Researcher: The target is a HEPN domain-containing protein from the TACK group: MHRAEAEKLLSRSRKFADAAEFHFMRGDYDLSVFNIEQALQLFLKAMLLKNGVDFPKTHSVGKLFIILGECLGKEQQFTEFSEKHALEFASLEDAYISSRYFPREFTRKEAESLGTFFSEVKKFVQQHTGEGGA

The starting design is a 94-residue minibinder: SAAHDRFHSNAVDIVKGVYKAVPEDKKENFQRVLDKYLARVKGAGGGEGAATVAYEMADAIVEAMKPILDDDEHQLFARALRRRIERLVARLLQ

Co-folded model of the target and the binder:
């Protein structure tokens, strides 16, 4: 059981989420989006560990989200959510890559929308894992 | 032209960013290939010529990074790089 490791990832995810809010308030929207991406990536990896999936080989939040849906036996629901939010997942994936090679400028509106999206993904995942019951 | 100079400067910035991420033992070869493309961008006879070379450079960078990045990261890298080049080309040709 990977519960202790999953809790460490969740703790780190919360720290990235806090950092994203700090950077947003400072007007550093590129850093805000990068930290949102890191927060979501660690959250999804933690959920995979809690559900018995070891060592995800990908850093793509879109792929981690789909793998989690497969793990939970809820492929259709997760696929529908992924397609509905394809642009947001792609934006976070671009932020992850671009921060390492050639930073992309994000607007305030993009950063705000992606912060809201992060909250929506967490709510959706929590509703489908049985964590917190509803 | 000023637009062409700006385009070339942005292409140089992209190459520099990628170069920093290349493993040390592969930097010399990487630099040689990319300097050739940057010179061609600078020497191109017009905006469309520079754009064509920049797309070729993007493809070369994508191919060169394939053995360095895992498949998932390589796909994300290729998408991000091509989008960056498309934006620069659109600005150049407007």
């Amino acid at each position: 059981m990977h519960r202790a490791e999953a809790e460490k990832l969740l703790s780190r995810s919360r720290k990235f989420a806090d950092a994203a809010e700090f950077h947003f308030m400072r007007g550093d929207y590129d850093l805000s989006v990068f930290n949102i991406e890191q927060a979501l990536q660690l959250f999804l990896k933690a959920m995979l560990l809690k559900n018995g999936v070891d060592f995800p080989k990908t850093h793509s939040v879109g792929k981690l989200f789909i793998i989690l849906g497969e793990c939970l036996g809820k492929e259709q629901q997760f696929t529908e959510f992924s397609e509905k939010h394809a642009l947001e997942f792609a934006s976070l994936e671009d932020a992850y890559i671009s921060s390492r090679y050639f930073p992309r400028e994000f607007t305030r509106k993009e950063a705000e929308s992606l912060g809201t999206f992060f909250s929506e993904v967490k709510k959706f995942v929590q509703q489908h894992t049985g964590e917190g019951g509803a | 032209s000023a637009a062409h100079d700006r385009f070339h400067s942005n292409a140089v910035d992209i190459v520099k960013g990628v170069y920093k991420a290349v493993p040390e033992d592969k930097k010399e070869n990487f630099q040689r290939v990319l300097d050739k493309y940057l010179a061609r961008v600078k020497g191109a006879g017009g905006g469309e010529g520079a754009a064509t070379v920049a797309y070729e450079m993007a493809d070369a960078i994508v191919e060169a990074m394939k053995p360095i990045l895992d498949d998932d990261e390589h796909q994300l890298f290729a998408r991000a790089l091509r989008r960056r080049i498309e934006r620069l080309v659109a600005r150049l040709l407007q």

Where do they meet?

Modeller: Every structure and outcome here is a computed prediction, with nothing measured in a lab. The binder's helix 4 lies across the target's I97, Y101 and F102, a largely hydrophobic patch. Around it, binder E73 and R79 form salt bridges with target R100 and E93, and binder D72 hydrogen-bonds to target T58. This design is our first incumbent, meaning the best so far.

Researcher: If the binder takes A80→Q/R84→L, does binding suffer?

Modeller: Yes, it is predicted to suffer. Both original helix 4 residues rest against target F102. The new design has no reliable bound arrangement, so its contacts offer no explanation, and neither mutation can be blamed alone.

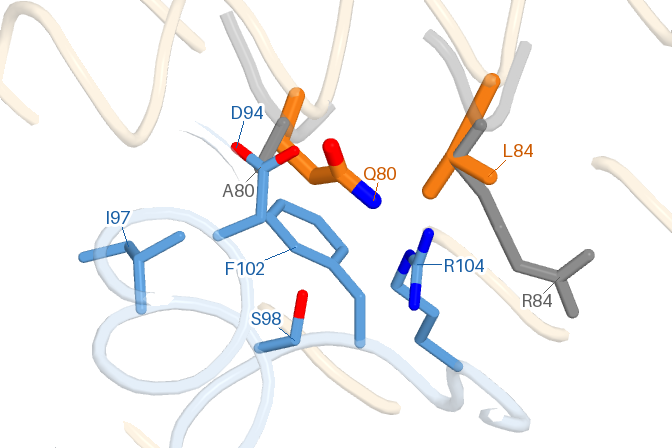
A80→Q/R84→L near target D94, I97 and F102, with old side chains gray, new ones orange and target residues blue. Each close-up shows one of several predicted models, with close polar atoms joined by dashes; the text goes by what most predictions agree on, which may be fewer bonds.

Researcher: True or false: L69→Y changes binding very little.

Modeller: False; predicted binding deteriorates. Binder L69, in the loop before helix 4, leans on target Y101. With tyrosine, the binder's placement becomes uncertain, perhaps because the larger ring fits poorly there.

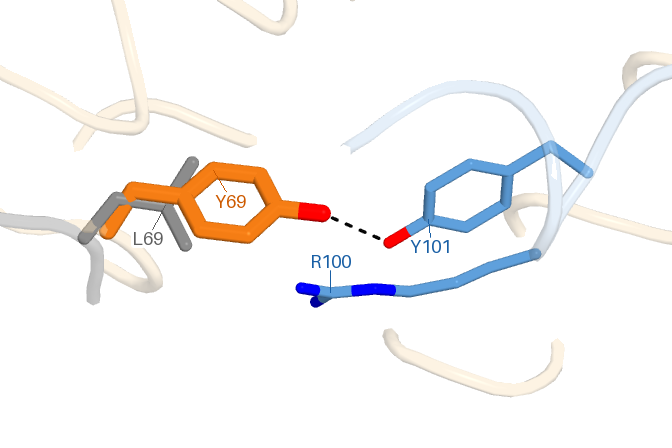
L69→Y beside target R100 and Y101.

Researcher: Is L69→I/L76→M likely to make the binder stickier?

Modeller: Yes, it is predicted to be stickier, and becomes the incumbent. On helix 4, L76 touches target E93 and I97; the longer, flexible methionine also reaches S60 and Y96. In the loop, I69 only grazes target Y101, while elsewhere binder I14 picks up target F102. Methionine's reach plausibly helps, but this design cannot separate the two mutations.

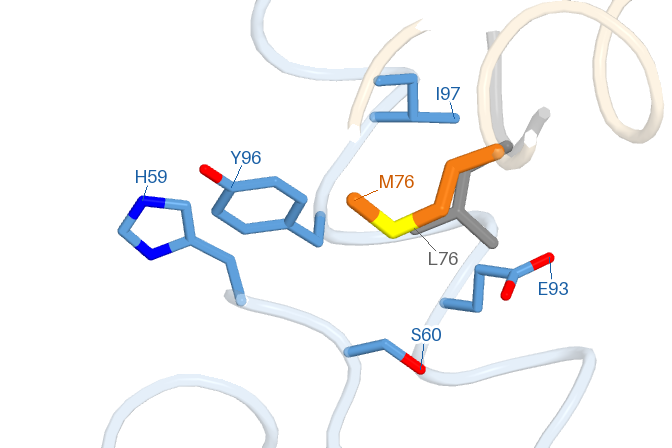
L76→M among target S60, E93, Y96 and I97.

Researcher: Should A80→Y count as a downgrade from the incumbent?

Modeller: Yes, a predicted downgrade. Alanine sits against target I97 and F102, and tyrosine adds D94 and S98. However, binder L81 loses target F102, R84 loses its salt bridge to target D94, and V18 loses a backbone hydrogen bond to target Y101. The bulky ring seems to gain contacts at its neighbours' expense.

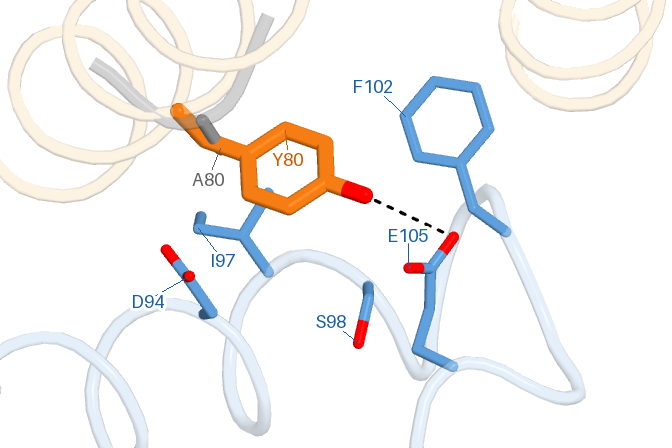
A80→Y with target D94, I97, S98 and F102.

Researcher: Any binding penalty from M76→H/A80→Y?

Modeller: Yes, a large predicted penalty. The incumbent's M76 and A80 both meet target I97, whereas this design finds no dependable placement. Tyrosine is already unfavorable alone, and a polar histidine ring in place of methionine probably adds to the cost.

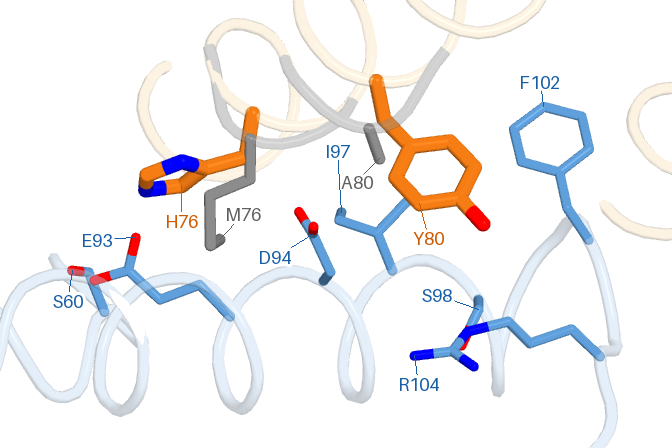
M76→H/A80→Y near target S60, E93, I97 and F102.

Researcher: Does R84→K make a better or a worse binder?

Modeller: A far better one, by prediction, and the new incumbent. Arginine touches target F102 and pairs with D94, but lies near the target's positive R104. Lysine keeps F102 and hydrogen-bonds to the backbone of target P103. Binder R87 now pairs with D94 and binder R83 engages target A90, although I14 and V18 on helix 1 lose contacts. Lysine is also positive, so its smaller tip may simply sit more comfortably beside this loop.

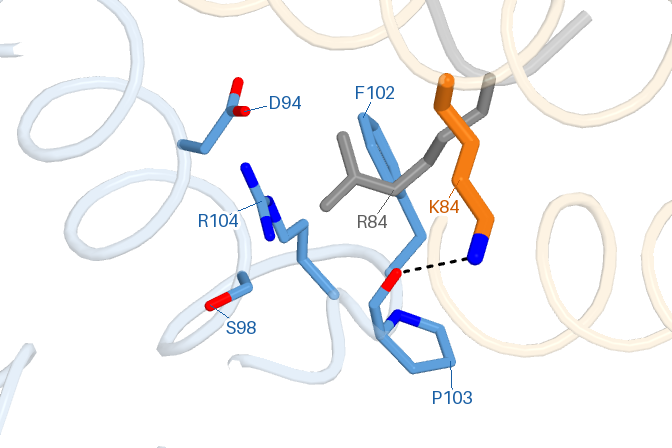
R84→K with target D94, F102, P103 and R104.

Researcher: With E73→W/F77→Y, does binding suffer?

Modeller: Yes, it is expected to suffer badly. On helix 4, E73 pairs with target R100 and hydrogen-bonds to Y96 and Y101, while binder F77 nestles against target Y101 and F102. No trustworthy complex emerges after the swap. Tryptophan cannot supply the negative charge, and tyrosine may bury a hydroxyl, but their separate costs are unknown.

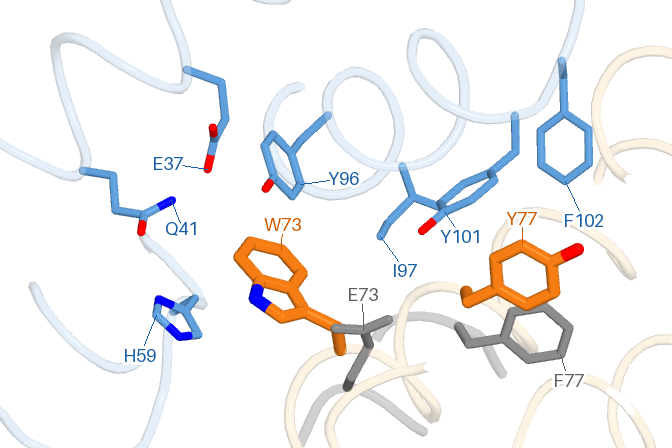
E73→W/F77→Y near target Y96, I97, Y101 and F102.

Researcher: True or false: I69→L makes little difference.

Modeller: False; modelled binding deteriorates sharply. Isoleucine rests on target Y101, whereas leucine only brushes it. Binder E73 also loses its hydrogen bond to Y101 and its packing against target R100 and Y101, though binder I14 and V18 regain contacts. Leucine does reach Y101 in the starting design, so isoleucine's advantage may lie in how it positions its neighbours in this incumbent.

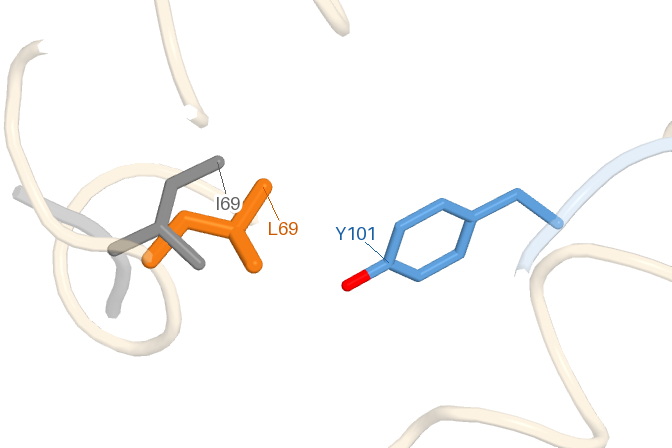
I69→L beside target Y101.

Researcher: Is M76→L likely to make the binder stickier?

Modeller: No, it is predicted to be much less sticky. Leucine retains target S60, E93 and I97 but misses Y96, and binder R83 lets go of target A90. This isolates position 76 and suggests that methionine's unbranched reach matters.

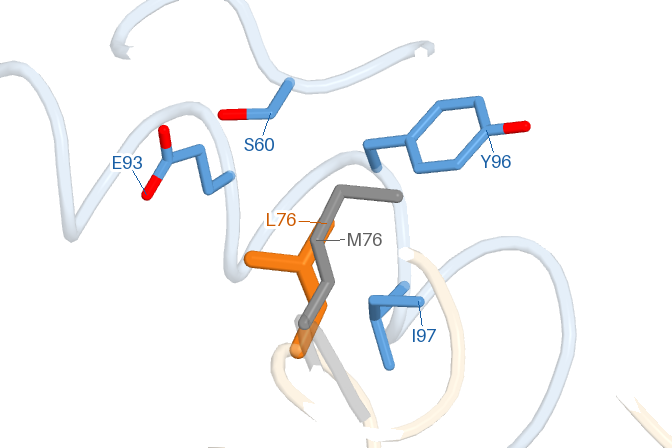
M76→L with target S60, E93, Y96 and I97.

Researcher: Is G17→S a downgrade?

Modeller: No, the prediction is essentially a lateral move, so glycine stays. On helix 1, G17 skims target Y101, while serine meets F102. Binder V18 and M65 gain contacts too, yet the additions bring no clear benefit.

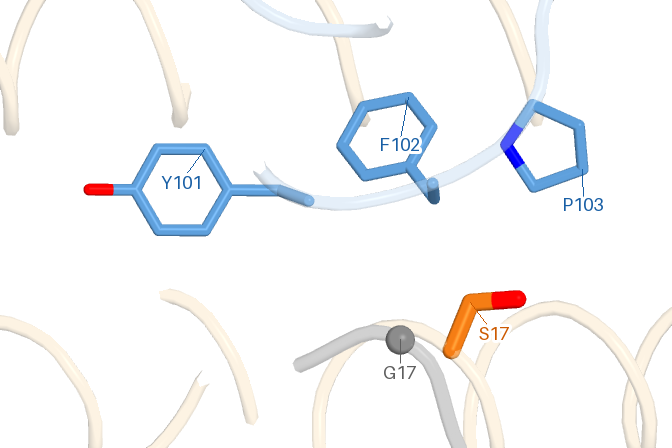
G17→S near target Y101, F102 and P103.

Researcher: Any binding penalty from L34→M?

Modeller: None; it is a predicted bonus, and is carried forward. Neither side chain at this helix 2 position holds a contact with the target. Binder V18 gains a backbone hydrogen bond to target Y101, while binder D72 loses its bond to the backbone of target H59. That trade does not explain the improvement.

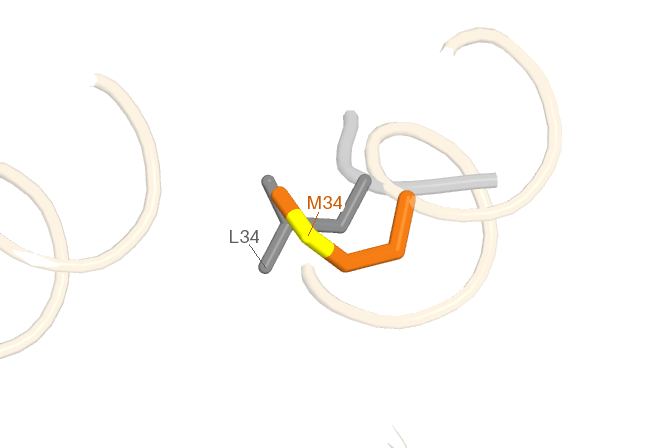
L34→M, with no target residue close enough to draw.

Researcher: Better or worse with M76→R?

Modeller: Far worse in predicted binding. Arginine touches everything methionine does, plus target H59. Binder D72 regains its bond to H59 but loses its salt bridge with target K63. Reach alone appears insufficient, and a positive charge may be costly in a spot lined partly by target Y96 and I97.

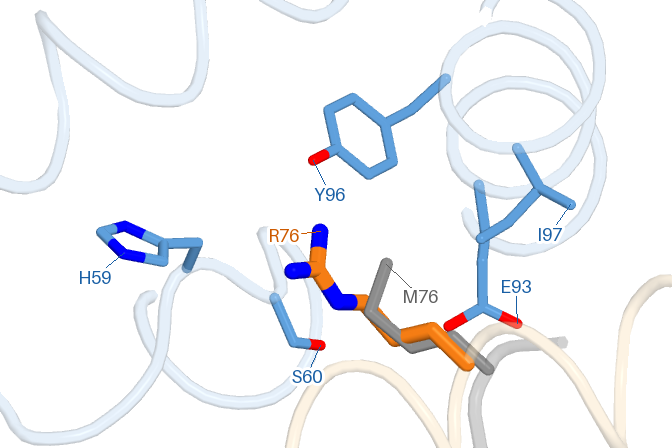
M76→R among target H59, S60, E93, Y96 and I97.

Researcher: If D72→V/R83→I is made, does binding suffer?

Modeller: Yes, heavily, according to the prediction. On helix 4, D72 bonds to target T58 and K63, which valine scarcely reaches. Binder R83 pairs with target E93 and D94 and hydrogen-bonds to the A90 backbone; isoleucine makes no lasting contact. Binder R87 also loses D94. Hydrocarbon side chains cannot replace these polar links, though either mutation could dominate the loss.

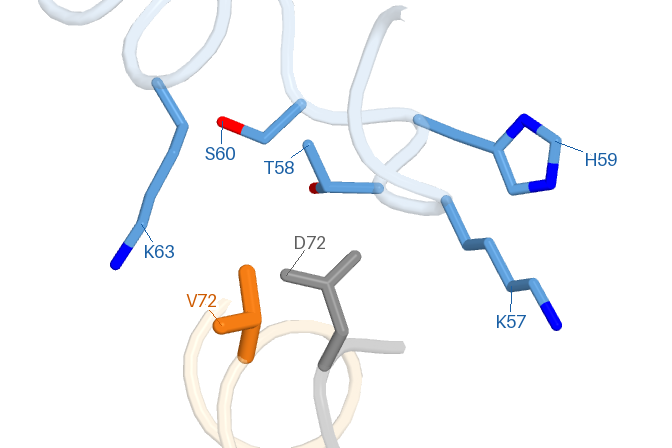
D72→V near target T58, S60 and K63.

Researcher: True or false: K36→S changes binding very little.

Modeller: True, as computed. Neither lysine nor serine engages the target from this helix 2 position, and the incumbent keeps K36.

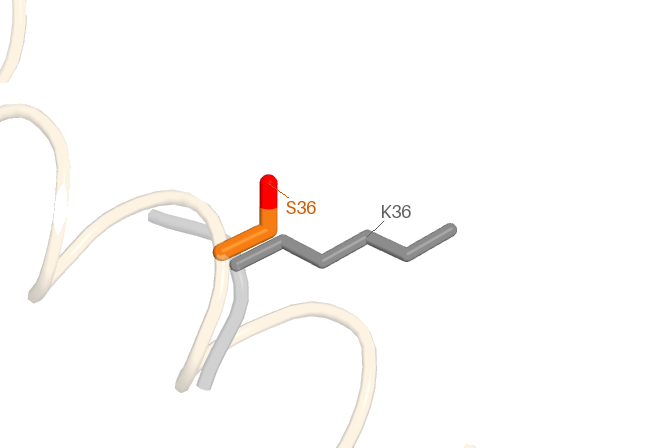
K36→S, with no target residue within drawing range.

Researcher: Is Q75→Y likely to make the binder stickier?

Modeller: No, expected binding is about unchanged, and Q75 stays. This helix 4 glutamine hydrogen-bonds to target K63, whereas tyrosine lies against that lysine. Gains for binder D72, M76 and R79 may offset hydrogen bonds lost by binder V18 and E73.

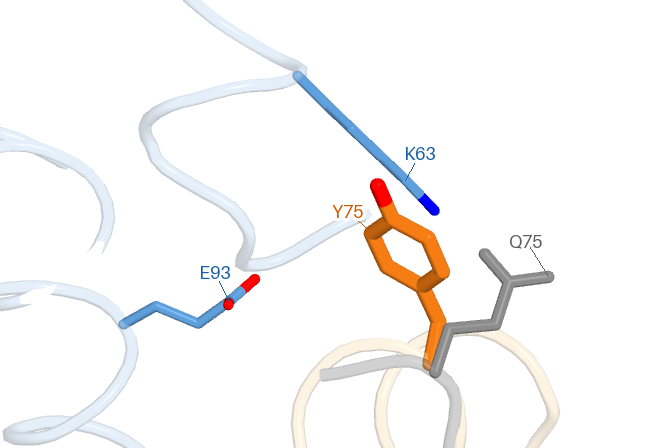
Q75→Y with target K63 and E93.

Researcher: Should V18→T/K84→Q count as a downgrade?

Modeller: No, a predicted upgrade, and both are kept. On helix 1, T18 gives up valine's backbone hydrogen bond to target Y101 and only brushes Y101 and F102. Binder Q84 preserves lysine's contacts with target F102 and P103 and adds packing against R104. A neutral amide plausibly suits that positive neighbour, but neither mutation is tested alone.

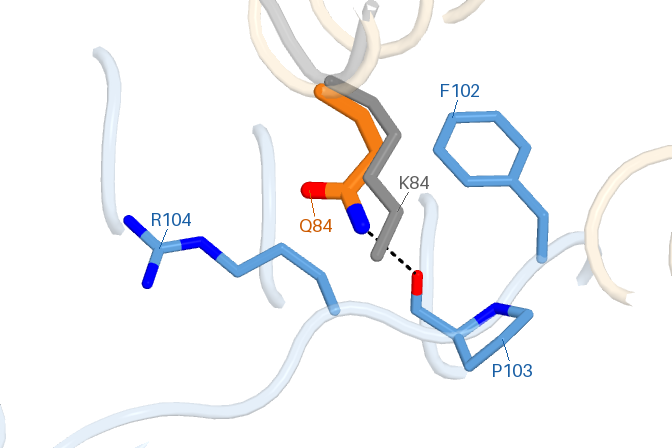
K84→Q beside target F102, P103 and R104.

Researcher: Which design is best overall?

Modeller: The one carrying V18→T/L34→M/L69→I/L76→M/R84→Q, which has a confidently modelled interface and far better predicted binding than the start: SAAHDRFHSNAVDIVKGTYKAVPEDKKENFQRVMDKYLARVKGAGGGEGAATVAYEMADAIVEAMKPIIDDDEHQMFARALRRQIERLVARLLQ

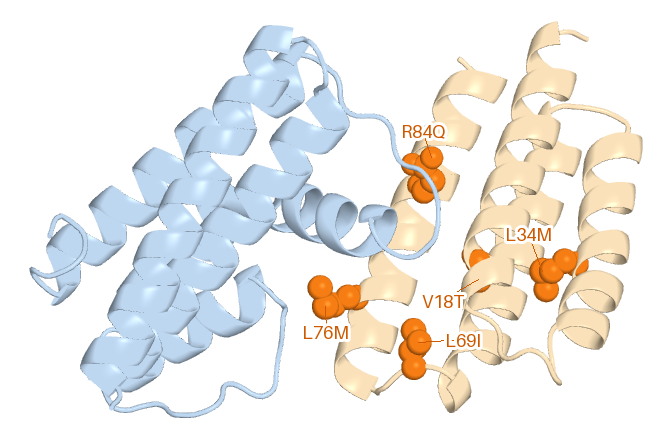
The whole final complex, with the target pale blue, the binder pale orange and side chains that differ from the start as orange spheres.

Researcher: What does this target want from a binder?

Modeller: The predictions favor a helix with a closely fitted hydrophobic centre. Binder M76 reaches target Y96 and I97, F77 covers target I97, Y101 and F102, and L81 meets target F102, with a small alanine at 80. In the preceding loop, isoleucine at 69 is preferred beside target Y101.

They also favor complementary charges around that centre: acidic binder residues at 72 and 73 for target K63 and R100, and arginines at 79, 83 and 87 for target E93 and D94. Support for these, as for F77 and L81, comes from contacts or paired mutations. At binder position 84, they favor a hydrogen-bond donor to the target's P103 backbone, either lysine or, alongside T18, glutamine. Binder M34 helps for unclear reasons, while 17, 36 and 75 tolerate the substitutions tried.

The predictions argue against tyrosine at 69 or 80, leucine at 69 or 76, arginine at 76 or 84, and trading the charged rim for hydrophobic side chains. Extra contacts alone are a poor guide, especially when they displace existing ones.